# A nanobody against a plant macrophage migration inhibitory factor homolog

The nanobody covers a mostly helical surface on a macrophage migration inhibitory factor homolog from Pentapetalae. Two target helices run side by side there, offering a patch of alanine, isoleucine and threonine with a polar, partly charged rim. All structures and binding outcomes described here come from computation, not experiment.

Target sequence: MPCLYISTNINLDGVNIDPIFSQATTAVSTIIGKPEKFVMVILKGSVPISFEGNKEPAAYAEIVSMGGINSEVKRKLINTLGTILQSNLSIPRTRFFLKVFDTTVFRTKSKM

Starting nanobody: QVQLQESGGGLVQPGGSLRLSCAASGDISNILSIGWYRQSPGKQRELVATIISSGNRRHVYSVKGRFTISRENAKNAWYLQMNSLKPEDTGVYYCHAIFIGNGNSWGQGTQVTVSS

Predicted starting complex, target first:
């Protein structure tokens, strides 16, 4: 089940965040190839973030998924989620970071 | 490049109706969402309604029950049906598209004026 965690320094009080949830859910579902009903999206606002020595608008996100991950998928995820955050929260694409975790082989020896 | 063109704006009395159209030209493959935004004089551009590729629609509280976003299935066109218009609905209305893996696009806008 894909889970998308987004942290941003944007104050979300009074912001219409429903479009972010719907756009992100459909984007993750389409790109990873999992039903929308299995996609979780978590959005945390007002998280202190420093990057390039300043506190301008920024976001950090993680996706955890059991399967459906390859380099093409990662590229589409960062591009599309970056566009969603830029369009809805005015966060520059250059200040958005995404880390993707594939948990398909969770029971391995942990020697990676 | 995708280009969006709005039409259907105009002058209407309070309580009246307008239907805005957004026509797309170019490659619209991988569309994620279409949104209608409006900008009143001296204010920031604000979301009015969205429709995502799955067909799910969202409307902001101030227009809920009065405005309906929709898509023409056989065409590269989206609509905003605006009923029970109020003076505070006056502004420039923009169509906005978000694409999977391919950025976003804005239309040029169409003026809506609600005045007695």
């Amino acid at each position: 089940m894909p889970c998308l965690y987004i942290s941003t320094n944007i104050n979300l009080d009074g912001v219409n965040i429903d479009p972010i949830f719907s756009q992100a859910t459909t984007a993750v579902s389409t790109i990873i190839g999992k039903p929308e009903k299995f996609v979780m999206v978590i959005l945390k606002g007002s998280v202190p973030i420093s990057f390039e020595g300043n506190k301008e608008p920024a976001a950090y996100a993680e996706i955890v998924s059991m399967g459906g991950i390859n380099s093409e998928v990662k590229r589409k995820l960062i591009n599309t989620l970056g566009t969603i955050l830029q369009s809805n929260l005015s966060i520059p694409r250059t200040r958005f970071f995404l880390k993707v975790f594939d948990t398909t082989v969770f029971r391995t020896k942990s020697k990676m | 490049q995708v280009q969006l063109q709005e039409s259907g704006g105009g002058l209407v009395q309070p309580g009246g109706s307008l239907r805005l159209s957004c026509a797309a030209s170019g490659d619209i493959s991988n569309i994620l969402s279409i949104g209608w935004y409006r900008q009143s004089p001296g204010k920031q551009r604000e979301l009015v309604a969205t429709i995502i590729s799955s067909g799910n629609r969202r409307h902001v509280y101030s227009v809920k029950g009065r405005f309906t976003i929709s898509r023409e299935n056989a065409k590269n066109a989206w609509y905003l049906q605006m009923n029970s218009l109020k003076p505070e609905d006056t502004g420039v209305y923009y169509c906005h598209a978000i694409f999977i893996g391919n950025g976003n696009s804005w239309g040029q806008g169409t003026q809506v004026t609600v005045s007695s």

Numbering is sequential along each chain and follows no antibody scheme. At the start, binder L32, S33, L47 and I52 lie along the target stretch from P19 to A27, with L32 also reaching I84 on the second helix. CDR3 meets both helices, at target T30, I31, T80 and T83.

## Round 1: N104D

Binder N104, in CDR3, rests against target T83 and becomes aspartate. The modelled interaction gets stronger, and the change is kept. D104 still touches T83, while the backbones of binder N102 and G103 gain hydrogen bonds to target N79. The short acidic side chain may help indirectly, by settling the loop against the helix.

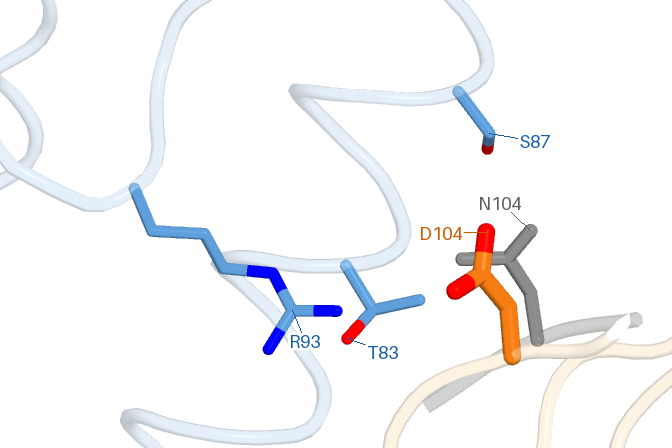
N104D, with the old side chain in gray, the new one in orange, and target T83, S87 and R93 in blue. The close-ups each come from a single predicted structure, whose polar contacts are dashed; the discussion ignores those that don't recur across predictions.

## Round 2: G101D

Aspartate replaces CDR3's G101, whose backbone hydrogen-bonds to target T80. Predicted binding is essentially unchanged, so glycine stays. D101 keeps that bond and adds a salt bridge to target R75, contact with K76 and a hydrogen bond to N79. However, binder N102 and G103 lose their backbone bonds to N79, which may cancel the gains.

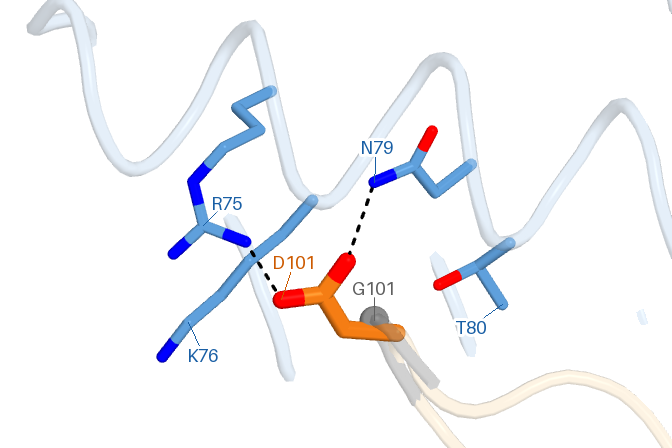
G101D beside target R75, K76, N79 and T80.

## Round 3: S54F and G103L

Two small binder residues become bulky and nonpolar: S54 in CDR2, which grazes target T26 and E36, and G103 in CDR3, bonded through its backbone to target N79. This variant is expected to be a far weaker binder. It has no reliably predicted pose, and the two effects cannot be separated.

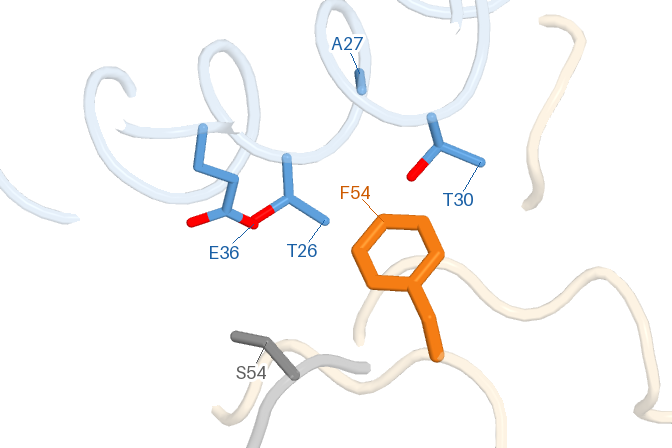
S54F laid onto the earlier design's pose, near target T26, A27, T30 and E36.

## Round 4: G103R

Binder G103, with its backbone bond to target N79, now changes alone, to arginine. The modelled interaction gets much weaker. R103 only brushes target T83, and both it and binder N102 lose their bonds to N79, though N102 still leans on that residue. The loop probably needs glycine's small size or backbone freedom here.

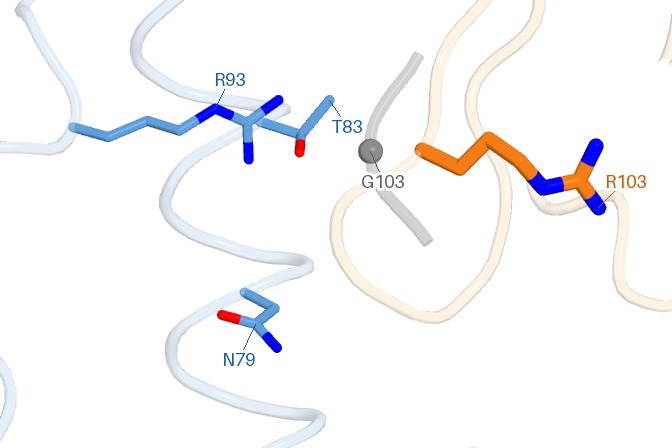
G103R with target N79, T83 and R93.

## Round 5: I100V and D104E

In CDR3, I100 lies against target T30 and I31 and is shortened, while D104 touches target T83 and is lengthened. The result is expected to be a much weaker binder. V100 retains only I31. E104 keeps T83, adding hydrogen bonds to target Q86 and S87 and a salt bridge to R93. These exposed polar bonds may not repay the lost packing, but either change could be responsible.

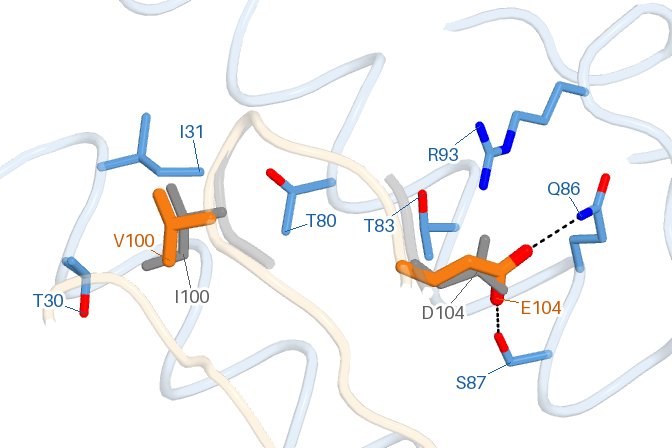
I100V and D104E with target residues including T30, I31, T83, Q86, S87 and R93.

## Round 6: G103H

Histidine takes the place of binder G103, a backbone partner of target N79. The modelled interaction becomes far weaker. H103 makes only glancing contact with target R93, and both backbone bonds to N79 disappear, again suggesting that a side chain distorts the loop.

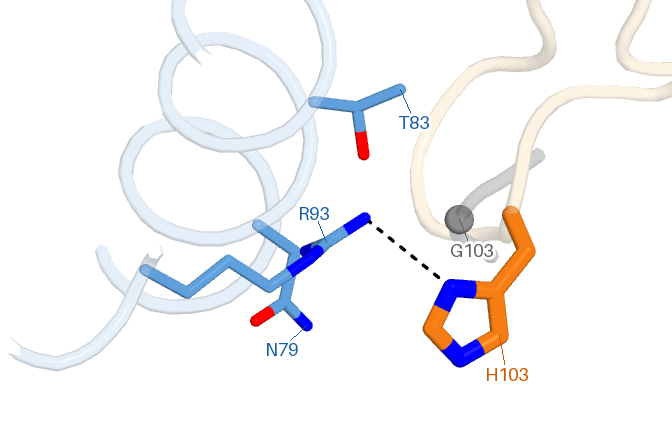
G103H near target N79, T83 and R93.

## Round 7: G103K

The same binder glycine, bonded to target N79, becomes a long, flexible lysine. A much weaker binder is expected. K103 finds no lasting partner, and binder N102 also lets go of N79. A flexible side chain seems to be no substitute for a flexible backbone.

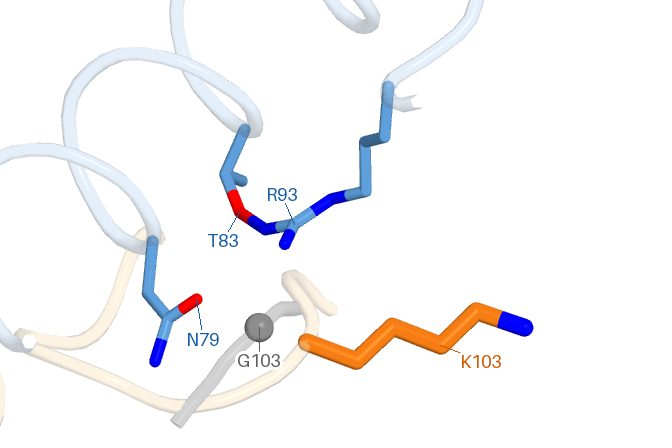
G103K alongside target N79, T83 and R93.

## Round 8: L32Q

Binder L32, in CDR1, spans the helices by touching target T26, A27 and I84. With glutamine there, the modelled interaction gets far weaker. No dependable pose emerges, but a likely cost is placing a polar amide on a largely nonpolar patch with few hydrogen-bond partners.

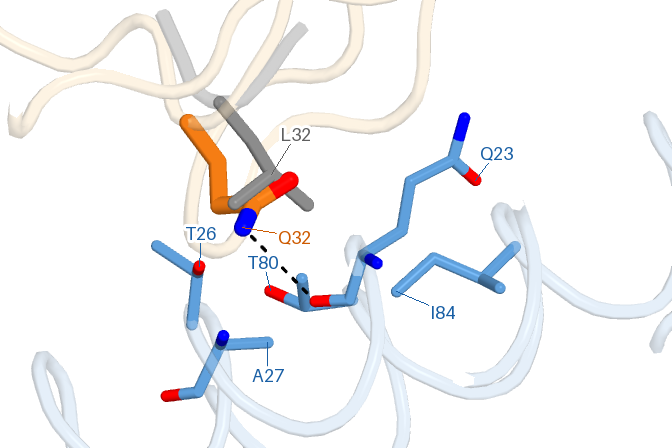
L32Q among target Q23, T26, A27, T80 and I84.

## Round 9: L32F

Binder L32, set against target T26, A27 and I84, next becomes phenylalanine. This too is expected to be a much weaker binder, and its placement is uncertain. Being hydrophobic is apparently not enough: the site may need leucine's size and branched shape.

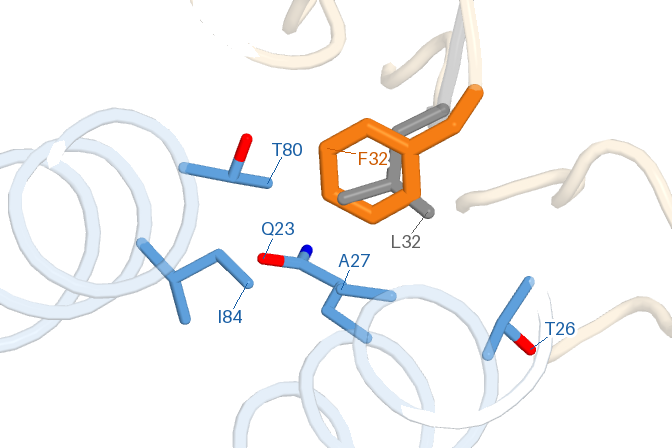
L32F among target Q23, T26, A27, T80 and I84.

## Round 10: S54N and N102L

Binder S54, in faint contact with target T26 and E36, becomes asparagine, and binder N102, backbone-bonded to target N79, becomes leucine. The modelled interaction gets stronger, and both changes join N104D in the best design so far. N54 hydrogen-bonds to T26 and E36, L102 preserves the backbone bond, and binder L32 regains contact with target Q23. Asparagine's longer reach is a plausible explanation, though neither change is tested alone.

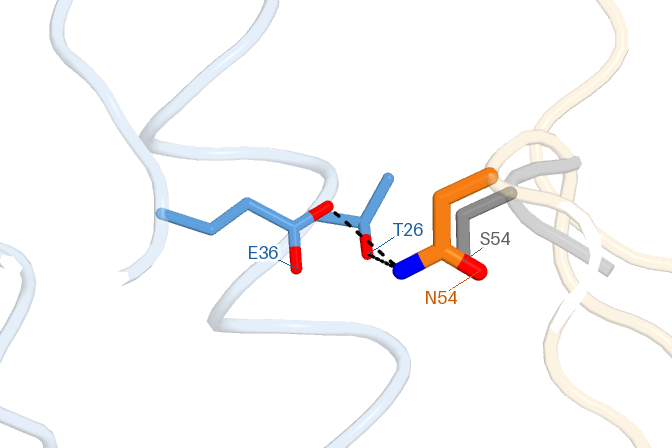
S54N with target T26 and E36.

## Round 11: L32D and G103Y

Aspartate replaces binder L32, which sits against target Q23, T26, A27 and I84, and tyrosine replaces binder G103, bonded to target N79. The pair is expected to give a far weaker binder. No trustworthy pose is available. A buried charge and a crowded loop are both plausible costs, given the earlier single changes at these positions.

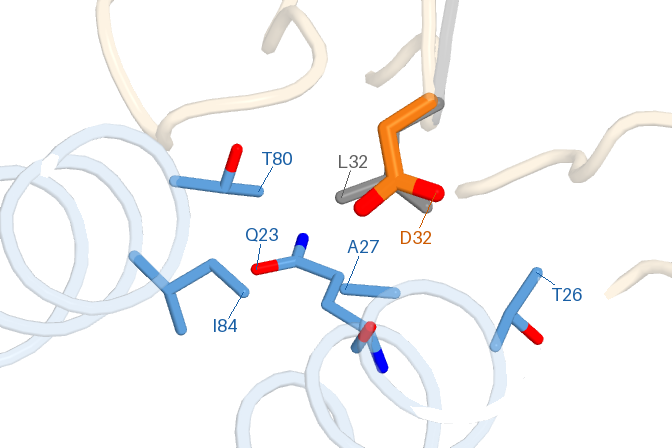
L32D laid onto the earlier design's pose, with target Q23, T26, A27, T80 and I84.

## Round 12: I98Q

CDR3's I98 rests on target T83 and I84 and becomes glutamine. The modelled interaction turns much weaker. Q98 keeps both contacts and even hydrogen-bonds to T83, but binder L32 loses target Q23 and binder I100 loses target T30. Isoleucine may help hold these nonpolar binder side chains in place.

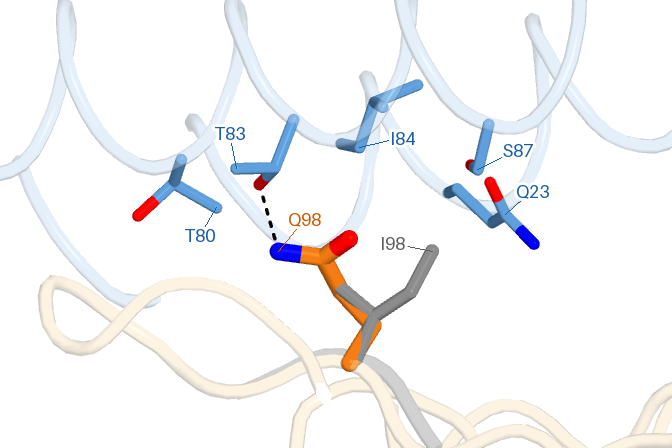
I98Q with target Q23, T80, T83, I84 and S87.

## Round 13: I100S and L102F

Binder I100, against target T30 and I31, becomes serine, while binder L102, backbone-bonded to target N79, becomes phenylalanine. A far weaker binder is predicted, with no well-defined pose. Losing nonpolar bulk at position 100 would fit round 5 as well, but both rounds include a second change.

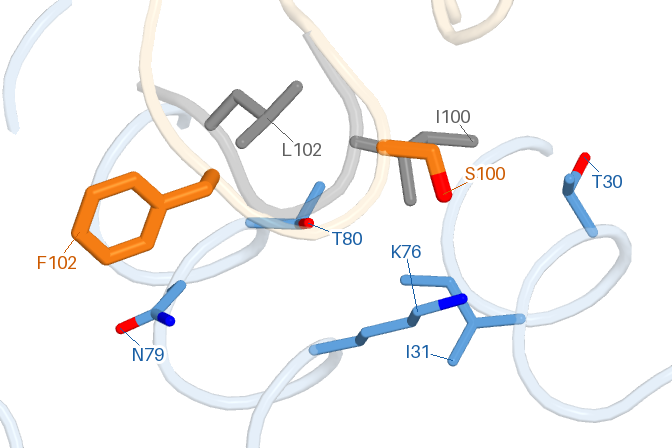
I100S and L102F with target T30, I31, K76, N79 and T80.

## Round 14: N54W and H96S

Tryptophan replaces binder N54, which hydrogen-bonds to target T26 and E36, and serine replaces CDR3's H96, which skims target S87. The modelled interaction gets weaker. W54 lies against target T26 and T30 and hydrogen-bonds to T30, while S96 has no stable contact. Binder T50 reaches target P19 and binder R57 forms a salt bridge with E36, but binder I100 loses T30. The large ring may compete with I100 while giving up asparagine's bonds, although H96S could also contribute.

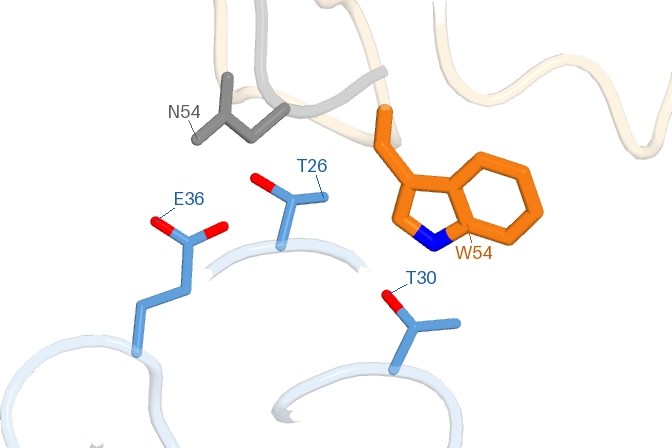
N54W beside target T26, T30 and E36.

## Round 15: R58H

Binder R58, in CDR2, forms a salt bridge with target D18 and becomes histidine. The variant is expected to be a stronger binder and becomes the best design so far. H58 nestles against target D18, P19 and S22 and hydrogen-bonds to S22. Binder S33 gains packing and a hydrogen bond with target Q23, and binder I100 trades target T30 for A27. A ring may suit this end of the helix better than a long, mobile, charged chain.

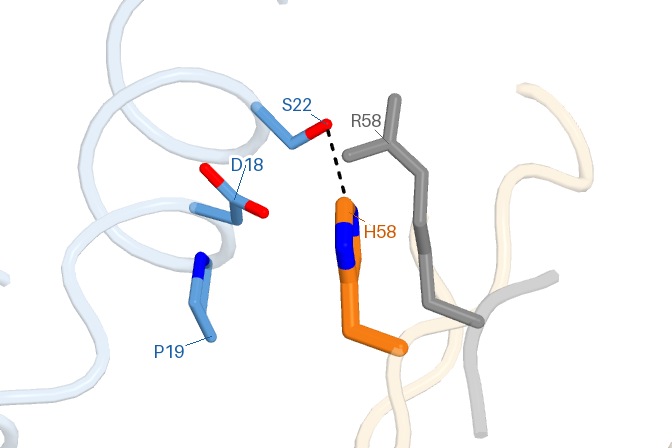
R58H with target D18, P19 and S22.

## Round 16: H58Y

Tyrosine replaces binder H58, which touches target D18, P19 and S22. The modelled interaction stays about as strong, so histidine remains. Y58 touches only D18, and binder S33 loses its packing against target Q23. The contacts do not explain the tie, which suggests that histidine's bond to S22 is not essential.

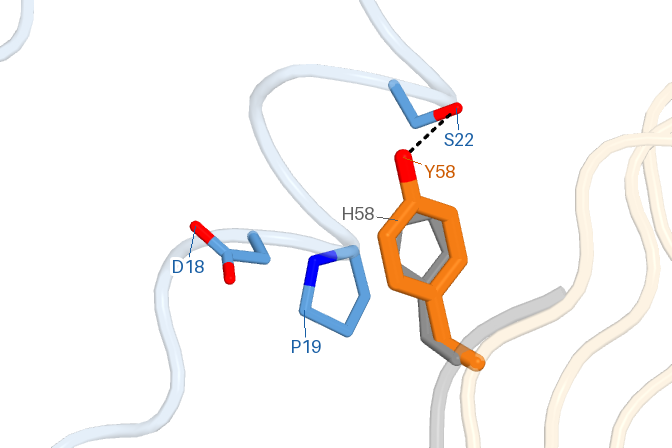
H58Y with target D18, P19 and S22.

## The resulting design

The best design overall carries S54N, R58H, N102L and N104D. It is expected to be a far stronger binder than the starting nanobody, and its interface is predicted with confidence.

Final sequence: QVQLQESGGGLVQPGGSLRLSCAASGDISNILSIGWYRQSPGKQRELVATIISNGNRHHVYSVKGRFTISRENAKNAWYLQMNSLKPEDTGVYYCHAIFIGLGDSWGQGTQVTVSS

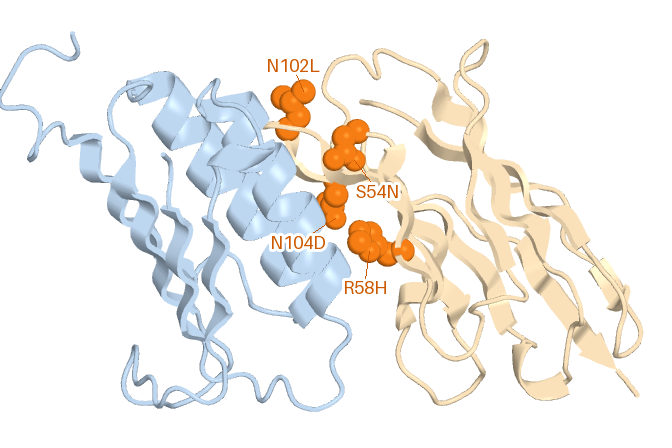
The final complex, with the target in pale blue, the binder in pale orange and the side chains that differ from the start as orange spheres.

## What this target wants from a binder

The predictions favor a core of branched, nonpolar binder side chains: L32 bridging the helices at target A27 and I84, I98 on target T83 and I84, and probably I100 on target A27 and I31. Beside this core, the backbone of binder residues 101 to 103 bonds to target R75, N79 and T80, an arrangement favored by glycine at 103 and aspartate at 104.

At the rim, they favor histidine or tyrosine over arginine at binder position 58, near target D18. Asparagine at 54, reaching target T26 and E36, is favored in combination with leucine at 102.

They argue against polar or aromatic replacements for L32, glutamine at 98, large side chains at 103 and, less certainly, smaller residues at 100 or aromatic ones at 54. Extra salt bridges and hydrogen bonds bring no predicted gain in the variants that also lose the CDR3 backbone bonds or give up core packing without replacing it.